Side-chain changes in a minibinder for MutT

The target, the 8-oxo-dGTP pyrophosphatase MutT from Pseudomonadota: MLPNKACVVLLDDARRLLLFRHPRGDVQLVKGTIEADEAPDHAALRELKEESGITPARVLRDLGCWNAGHRDQVWSFHLCATDLALPEQWSHQTEDDNGHVFAFFWAPLDDLPFDECHPLFRRALSYVLEALDKPAP

The starting binder, 76 residues long: NNNLSPEEFEAARAEIAAELIEEDGLSPSDLSEAQVEKYAVWNAILAEEDEGATAEERLQDFRDLFQEVLDFIKAQ

In silico complex, binder last:
């Protein structure tokens, strides 16, 4: 099954996960639609830049595909890395929807804020934890 | 159905949320009015991500996502 959404799993040196809070919504992973003729890993890095401002970055490993259970969405997850020194928290204004300001922060993998996530993202984060525990092929 | 105005979409999703809450037998002590509004907004944001979706598709996504929230609450 081919993915149609790309998700960014960005860990810092302390293995904390990059998450953001939507201004009117829940805590989420950086995610976006894979464009026509776009490779999923390229989409992950593009969405990371567009939503968070983080560039440059690179994909270290494909963490697999996951059926989200809604509207035939299949999410691909990409373990990413950057050499940038990033703050503990920051805000980034996206050009989408004019004025949406995403609030970025880092969460330890053993203390993810599940209670602030929509159940869809709770399931997605659980998948990420399982995928990170698997050895690389 | 064709496109809905933002006001029509909001009214339609509010009806869906109310129907689902009633079907699941949830009371204000289980899910306050403030929580209903919060979760409705969360689900509307997620349901509207796909630029190519019709109003009917967006409302079906909202129904499915809102039901997932209610199922989570019931499992508490």
């Amino acid at each position: 099954m081919l993915p149609n959404k790309a998700c960014v799993v960005l860990l810092d040196d302390a293995r904390r996960l990059l998450l953001f809070r939507h201004p009117r919504g829940d805590v989420q992973l950086v995610k976006g639609t894979i464009e026509a003729d776009e490779a999923p890993d390229h989409a992950a890095l593009r969405e990371l830049k567009e939503e968070s401002g983080i560039t440059p970055a690179r994909v270290l490993r494909d963490l697999g595909c996951w059926n989200a259970g809604h509207r035939d969405q299949v999410w691909s997850f990409h373990l990413c890395a950057t050499d940038l020194a990033l703050p503990e928290q920051w805000s980034h204004q996206t050009e989408d929807d004019n004025g949406h300001v995403f609030a970025f922060f880092w969460a330890p993998l053993d203390d993810l804020p599940f209670d602030e996530c929509h159940p869809l993202f709770r399931r997605a984060l659980s998948y990420v934890l399982e995928a990170l525990d698997k050895p690389a092929p | 159905n064709n496109n809905l105005s933002p006001e029509e979409f909001e009214a339609a999703r509010a009806e869906i949320a109310a129907e689902l809450i009633e079907e699941d037998g949830l009371s204000p002590s289980d899910l306050s009015e403030a929580q209903v509004e919060k979760y409705a907004v969360w689900n509307a944001i997620l349901a509207e991500e796909d630029e190519g979706a019709t109003a009917e598709e967006r409302l079906q996504d909202f129904r499915d996502l809102f039901q997932e929230v209610l199922d989570f609450i019931k499992a508490q």

The binder's second and third helices lie against target His118 and Pro119. Around these, the target presents His22, His70 and the basic side chains Arg24, Lys31, Arg71, Arg122 and Arg123.

Every structure here, and every verdict on binding, is computed rather than measured. Each candidate is built on the reference, the best design so far, and compared with it. Residues belong to the binder unless marked as the target's.

1. Asp61 forms a salt bridge with target Arg71, and Leu65 rests against target His70 and His118. Is glutamate in place of Asp61, with tyrosine in place of Leu65, affinity-enhancing, affinity-reducing or affinity-neutral? Prediction: Strongly affinity-reducing. No reliable bound structure emerges. The larger side chains may fit poorly along the third helix, though neither is tested alone.

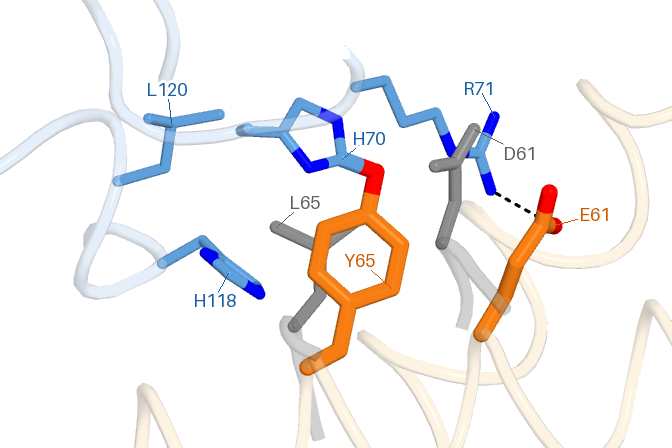
Tyrosine in place of Leu65 and glutamate in place of Asp61, old side chains gray and new ones orange, with target His70, Arg71 and His118 in blue. Only one of the repeated predictions is pictured each time, with dashes for its possible hydrogen bonds; the description keeps to bonds found in a majority of the models.

2. Val41 touches target Arg24, while Glu22 and Tyr39 make no lasting contact. Can you tell me whether lysine in place of Glu22, leucine in place of Tyr39 and serine in place of Val41 bring a gain or loss of affinity? Prediction: A loss. The binder's placement becomes uncertain, perhaps because serine offers less nonpolar surface to the arginine's stem.

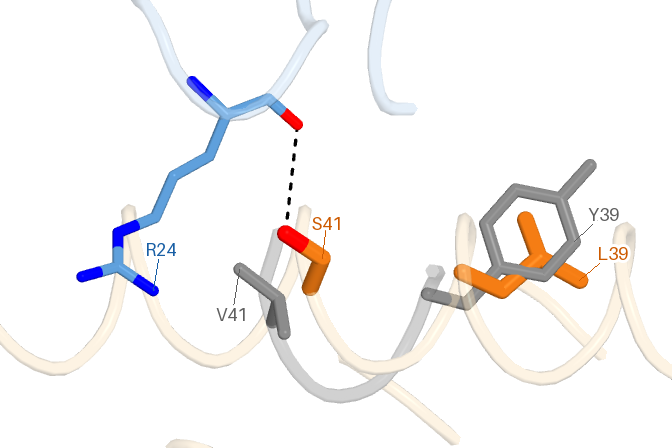
Serine in place of Val41 and leucine in place of Tyr39, with target Arg24.

3. Glu49 pairs with target Lys31, and Asp64 grazes target His70. Does tyrosine in place of Glu49, with leucine in place of Asp64, make the binder stickier? Prediction: No, far less sticky. The complex cannot be modelled with confidence. Removing two negative charges probably suits this basic site badly.

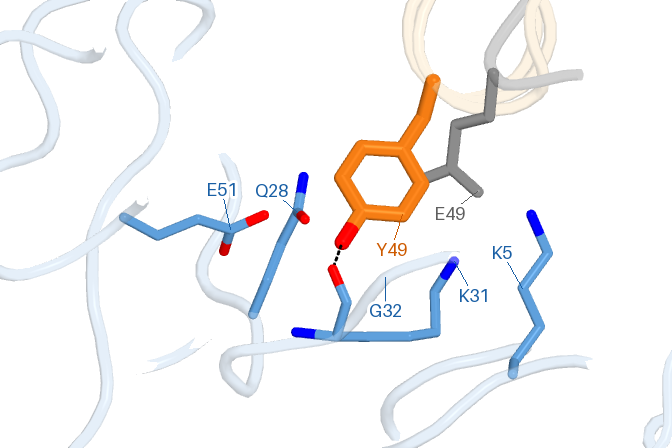
Tyrosine in place of Glu49, with target Lys5, Gln28 and Lys31.

4. On the second helix, Trp42 covers target Gly25, Asp26 and His118, while Ile45 meets target His22 and Arg24. Would arginine in place of Trp42 and glutamine in place of Ile45 be expected to raise or lower binding? Prediction: Lower it sharply, most likely. No convincing arrangement appears. Trading a broad ring for a positive charge near other arginines is a plausible cause.

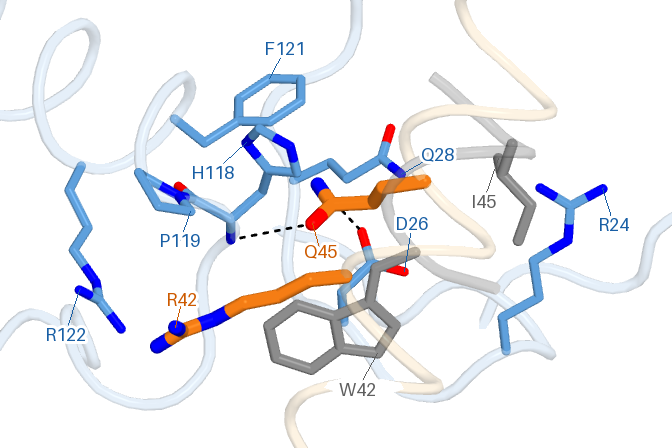
Arginine in place of Trp42 and glutamine in place of Ile45, with target Arg24, Asp26 and His118.

5. Leu46 sits against target His118, and Phe72 against target Pro119 and Arg122. How would you categorise alanine in place of Leu46 together with serine in place of Phe72? Prediction: Strongly affinity-reducing. The bound position is unclear. Shrinking both side chains presumably strips hydrophobic contact from both binding helices.

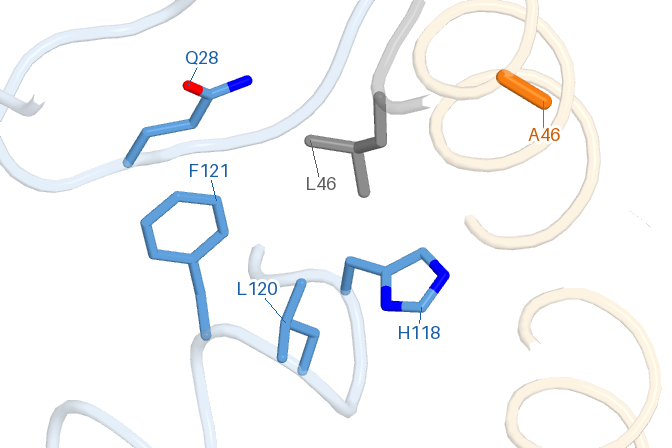
Alanine in place of Leu46, overlaid on the reference pose, with target His118, Leu120 and Phe121.

6. Asp50, in a loop, pairs with target Arg71, and Val69 touches target His118 and Pro119. Glu68 hydrogen-bonds to target His70, touches target Pro119 and pairs with target Arg123. Is affinity gained or lost with leucine in place of Asp50, arginine in place of Glu68 and leucine in place of Val69? Prediction: Much is lost. There is no trustworthy complex to inspect, but removing two salt bridges, one by charge reversal, could explain it.

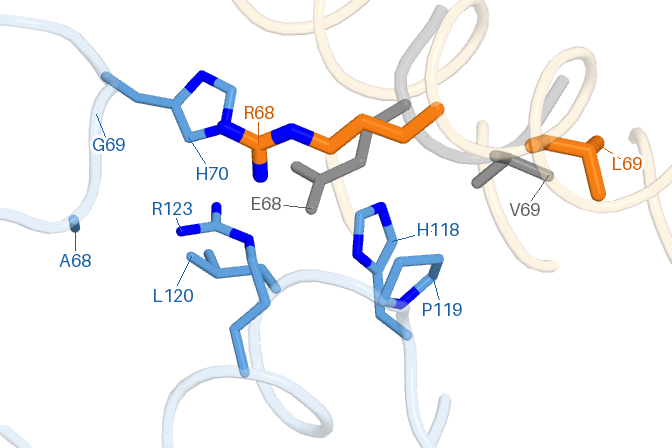
Arginine in place of Glu68 and leucine in place of Val69, overlaid on the reference pose, with target His70, Pro119 and Arg123.

7. Recall that Trp42, Glu68 and Val69 gather around target His118 and Pro119. Do asparagine in place of Trp42, serine in place of Glu68 and leucine in place of Val69 make a stickier binder? Prediction: No, much less sticky. It finds no dependable position, probably for want of the large ring and the acidic partner for target Arg123.

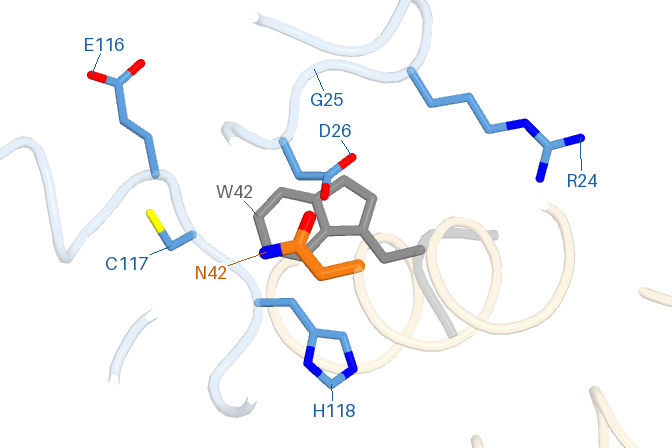
Asparagine in place of Trp42, with target Gly25, Asp26 and His118.

8. Asn43 hydrogen-bonds to target His118, Asp64 skims target His70, and Phe72 covers target Pro119 and Arg122. Would phenylalanine in place of Asn43, glutamate in place of Asp64 and glutamine in place of Phe72 raise or lower binding? Prediction: Lower it greatly. With the complex uncertain, we can only suspect crowding at position 43 or lost packing at 72.

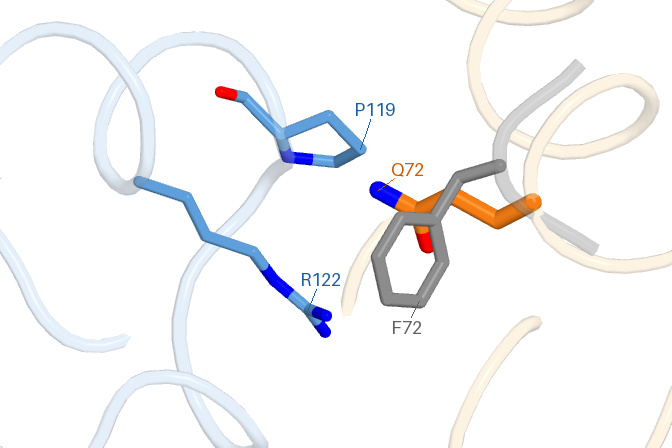
Glutamine in place of Phe72, overlaid on the reference pose, with target Pro119 and Arg122.

9. Ile45 meets target His22 and Arg24, Leu46 meets target His118, and Leu65 meets target His70 and His118. Which category fits glutamine in place of Ile45, serine in place of Leu46 and phenylalanine in place of Leu65? Prediction: Strongly affinity-enhancing, and this candidate replaces the starting design as the reference. Gln45 still touches target Arg24, Ser46 hydrogen-bonds to target His118, and Phe65 extends its reach to target Pro119 and Leu120. The binder shifts, Val41 and Trp42 give up some contact, and Glu49 trades target Lys31 for target Arg24. The wider packing and new hydrogen bond may both help, but their effects cannot be separated.

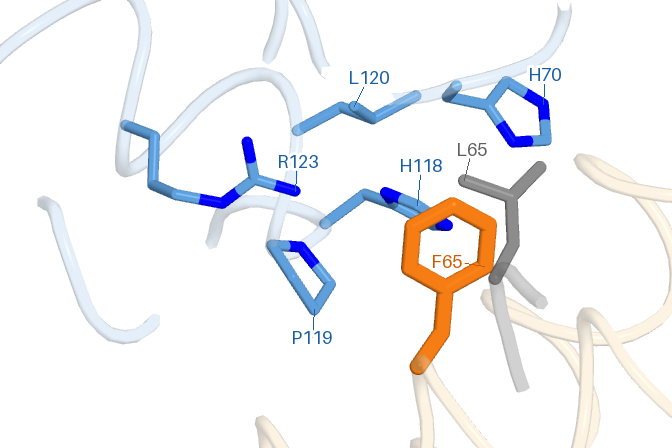
Phenylalanine in place of Leu65, with target His70, His118, Pro119 and Leu120.

10. Asn43 still bonds to target His118, and Glu49 now pairs with target Arg24. Can you say whether a candidate with lysine in place of Asn43 and aspartate in place of Glu49 gains or loses affinity? Prediction: It loses heavily. No credible complex results. Lysine may be too long or too positive here, and aspartate too short to reach its partner.

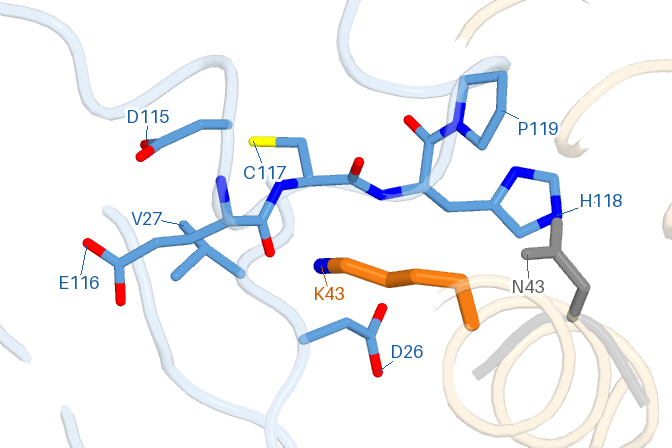
Lysine in place of Asn43, with target Asp26, Glu116 and His118.

11. Asn43 and Ser46 both hydrogen-bond to target His118. Does alanine in place of Asn43, with leucine in place of Ser46, make the binder stickier? Prediction: Yes, far stickier, and this becomes the reference. Ala43 makes no lasting contact, while Leu46 rests on target His118. The binder shifts again: Val41 regains target Arg24, Trp42 regains target His118, Gln45 hydrogen-bonds to target His22, and Glu49 loses its bridge to target Arg24. Nonpolar packing may serve target His118 better than those two hydrogen bonds.

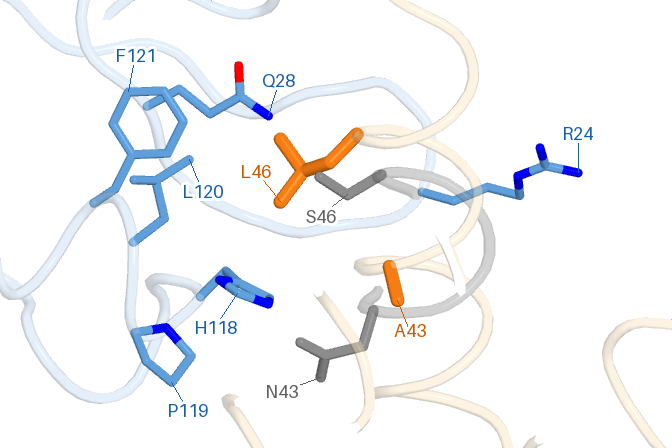
Leucine in place of Ser46 and alanine in place of Asn43, with target His118, Leu120 and Phe121.

12. Gln45 touches target His22 and Arg24, whereas Glu22 and Asp30 have no steady partner. Would lysine in place of Glu22, glutamate in place of Asp30 and isoleucine in place of Gln45 raise or lower binding? Prediction: Neither; binding likely stays about the same, and the reference stands. Ile45 lies against target His22, suggesting that packing can substitute for glutamine's hydrogen bond.

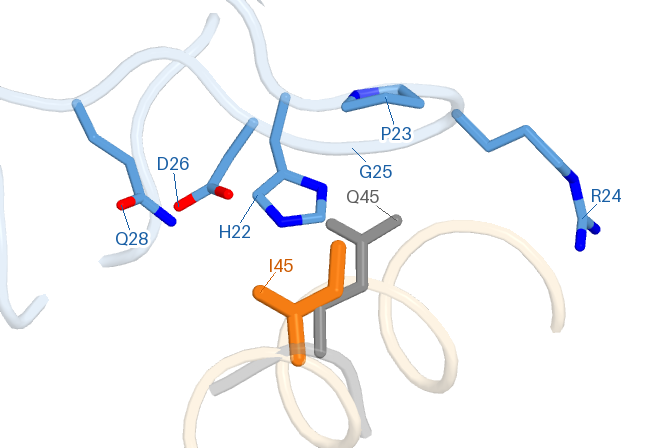
Isoleucine in place of Gln45, with target His22, Pro23 and Arg24.

13. Glu33 has no steady contact, Gln45 bonds to target His22, and Phe65 touches target His70, His118 and Leu120. How would you classify proline in place of Glu33, isoleucine in place of Gln45 and leucine in place of Phe65? Prediction: Roughly affinity-neutral, so nothing carries forward. Ile45 meets target His22 and Arg24, and Leu65 keeps target His70 and the backbone hydrogen bond with target His118. Only Pro33 and Ala43 distinguish this candidate from the start, which hints that Ala43 matters considerably.

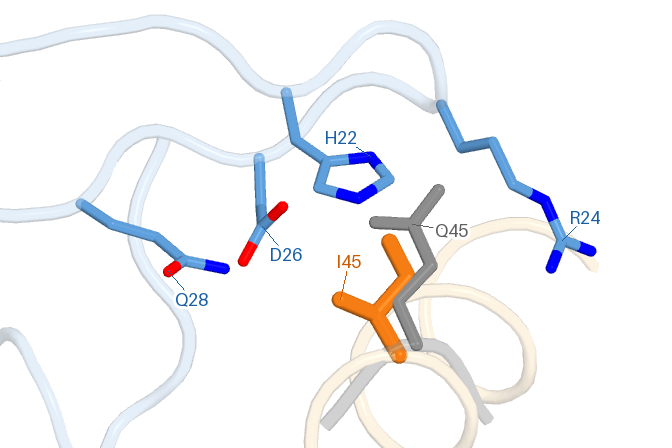
Isoleucine in place of Gln45, with target His22, Arg24 and Asp26.

14. Leu46 rests on target His118, and Val69 on target Pro119. Do we gain or lose affinity with aspartate in place of Leu46 and leucine in place of Val69? Prediction: We lose a great deal. Leu69 keeps its partner, but Asp46 only brushes target Arg24 and His100. The binder shifts, and the hydrogen bonds of Gln45 and Phe65 disappear. The cost of burying a charge is a likely contributor.

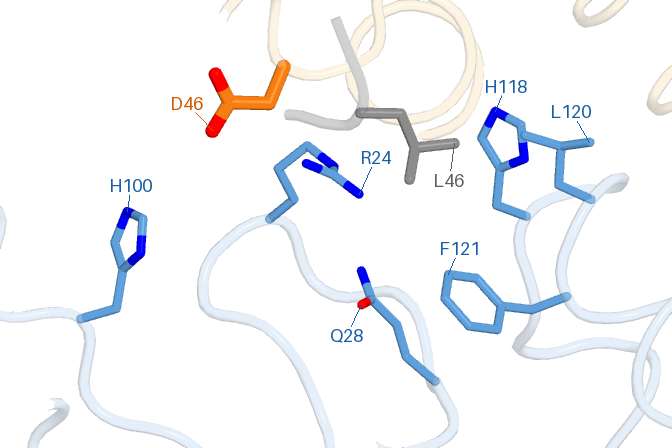
Aspartate in place of Leu46, with target Arg24, His100 and His118.

15. Glu57 scarcely reaches target Arg71, and Val69 touches target Pro119. Is the binder stickier with glutamine in place of Glu57 and isoleucine in place of Val69? Prediction: No, less sticky. Both positions keep their partners, yet despite some new contacts elsewhere, Glu49 loses a salt bridge to target Lys31 and Phe65 its backbone bond with target His118. Extra bulk or reduced negative charge could be responsible; the contacts do not settle it.

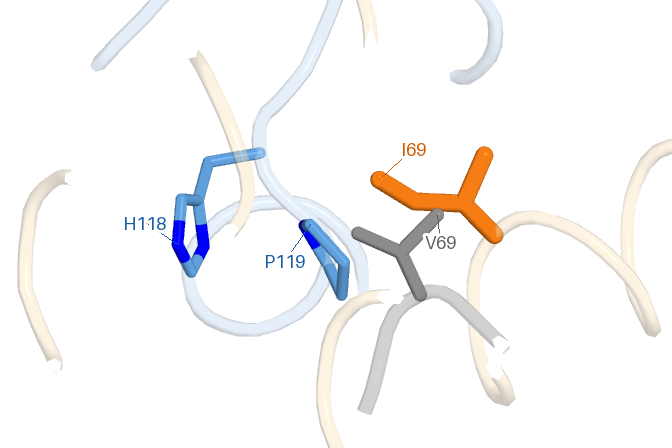
Isoleucine in place of Val69, with target His118 and Pro119.

16. Glu49 pairs with target Lys31, and Phe72 covers target Pro119 and Arg122. Should tyrosine in place of Glu49 and histidine in place of Phe72 raise or lower binding? Prediction: Lower it, most likely. His72 keeps both partners and adds a hydrogen bond to target Arg122, while Tyr49 merely grazes target Lys31 and its surroundings. The lost salt bridge may outweigh the new bond.

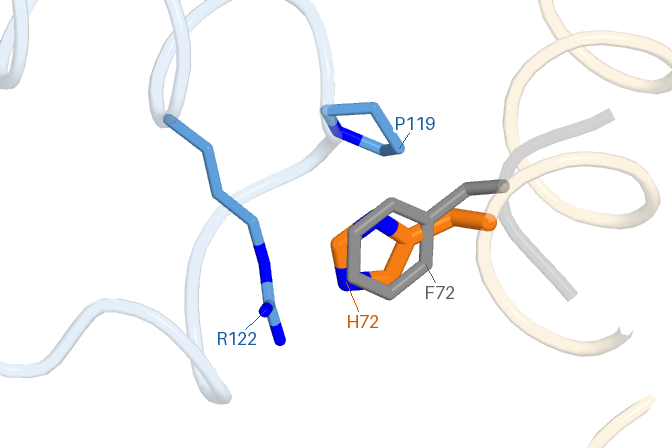
Histidine in place of Phe72, with target Pro119 and Arg122.

The best design overall is candidate 11: NNNLSPEEFEAARAEIAAELIEEDGLSPSDLSEAQVEKYAVWAAQLAEEDEGATAEERLQDFRDFFQEVLDFIKAQ

It carries Ala43, Gln45 and Phe65, has a confidently modelled interface, and is predicted to bind far better than the start.

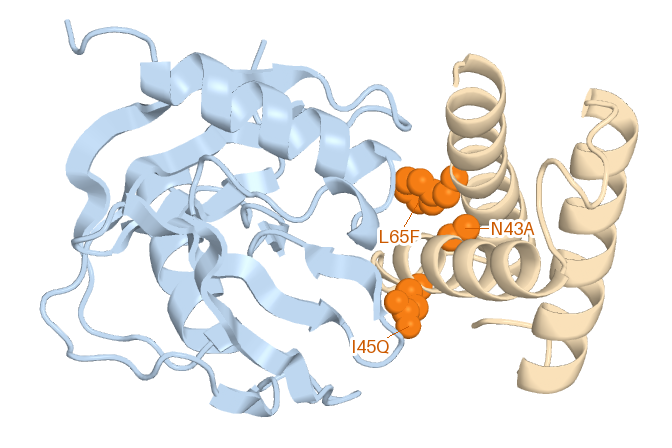
The final complex, target pale blue and binder pale orange, with side chains that differ from the start as orange spheres.

What, then, does this target want? The predictions favor a nonpolar core around target His118 and Pro119, built from Trp42, Leu46, Val69, Phe72 and either phenylalanine or leucine at 65. They favor a small residue at 43 and accept glutamine or isoleucine at 45. At the rim they favor acids, with Glu49, Asp61 and Glu68 facing target Lys31, Arg71 and Arg123 respectively.

Because the changes come in groups, the cautions are inferences: avoid removing those acids, putting charge into the core, giving up the aromatic rings at 42 and 72, or enlarging the side chains at 43 and 69.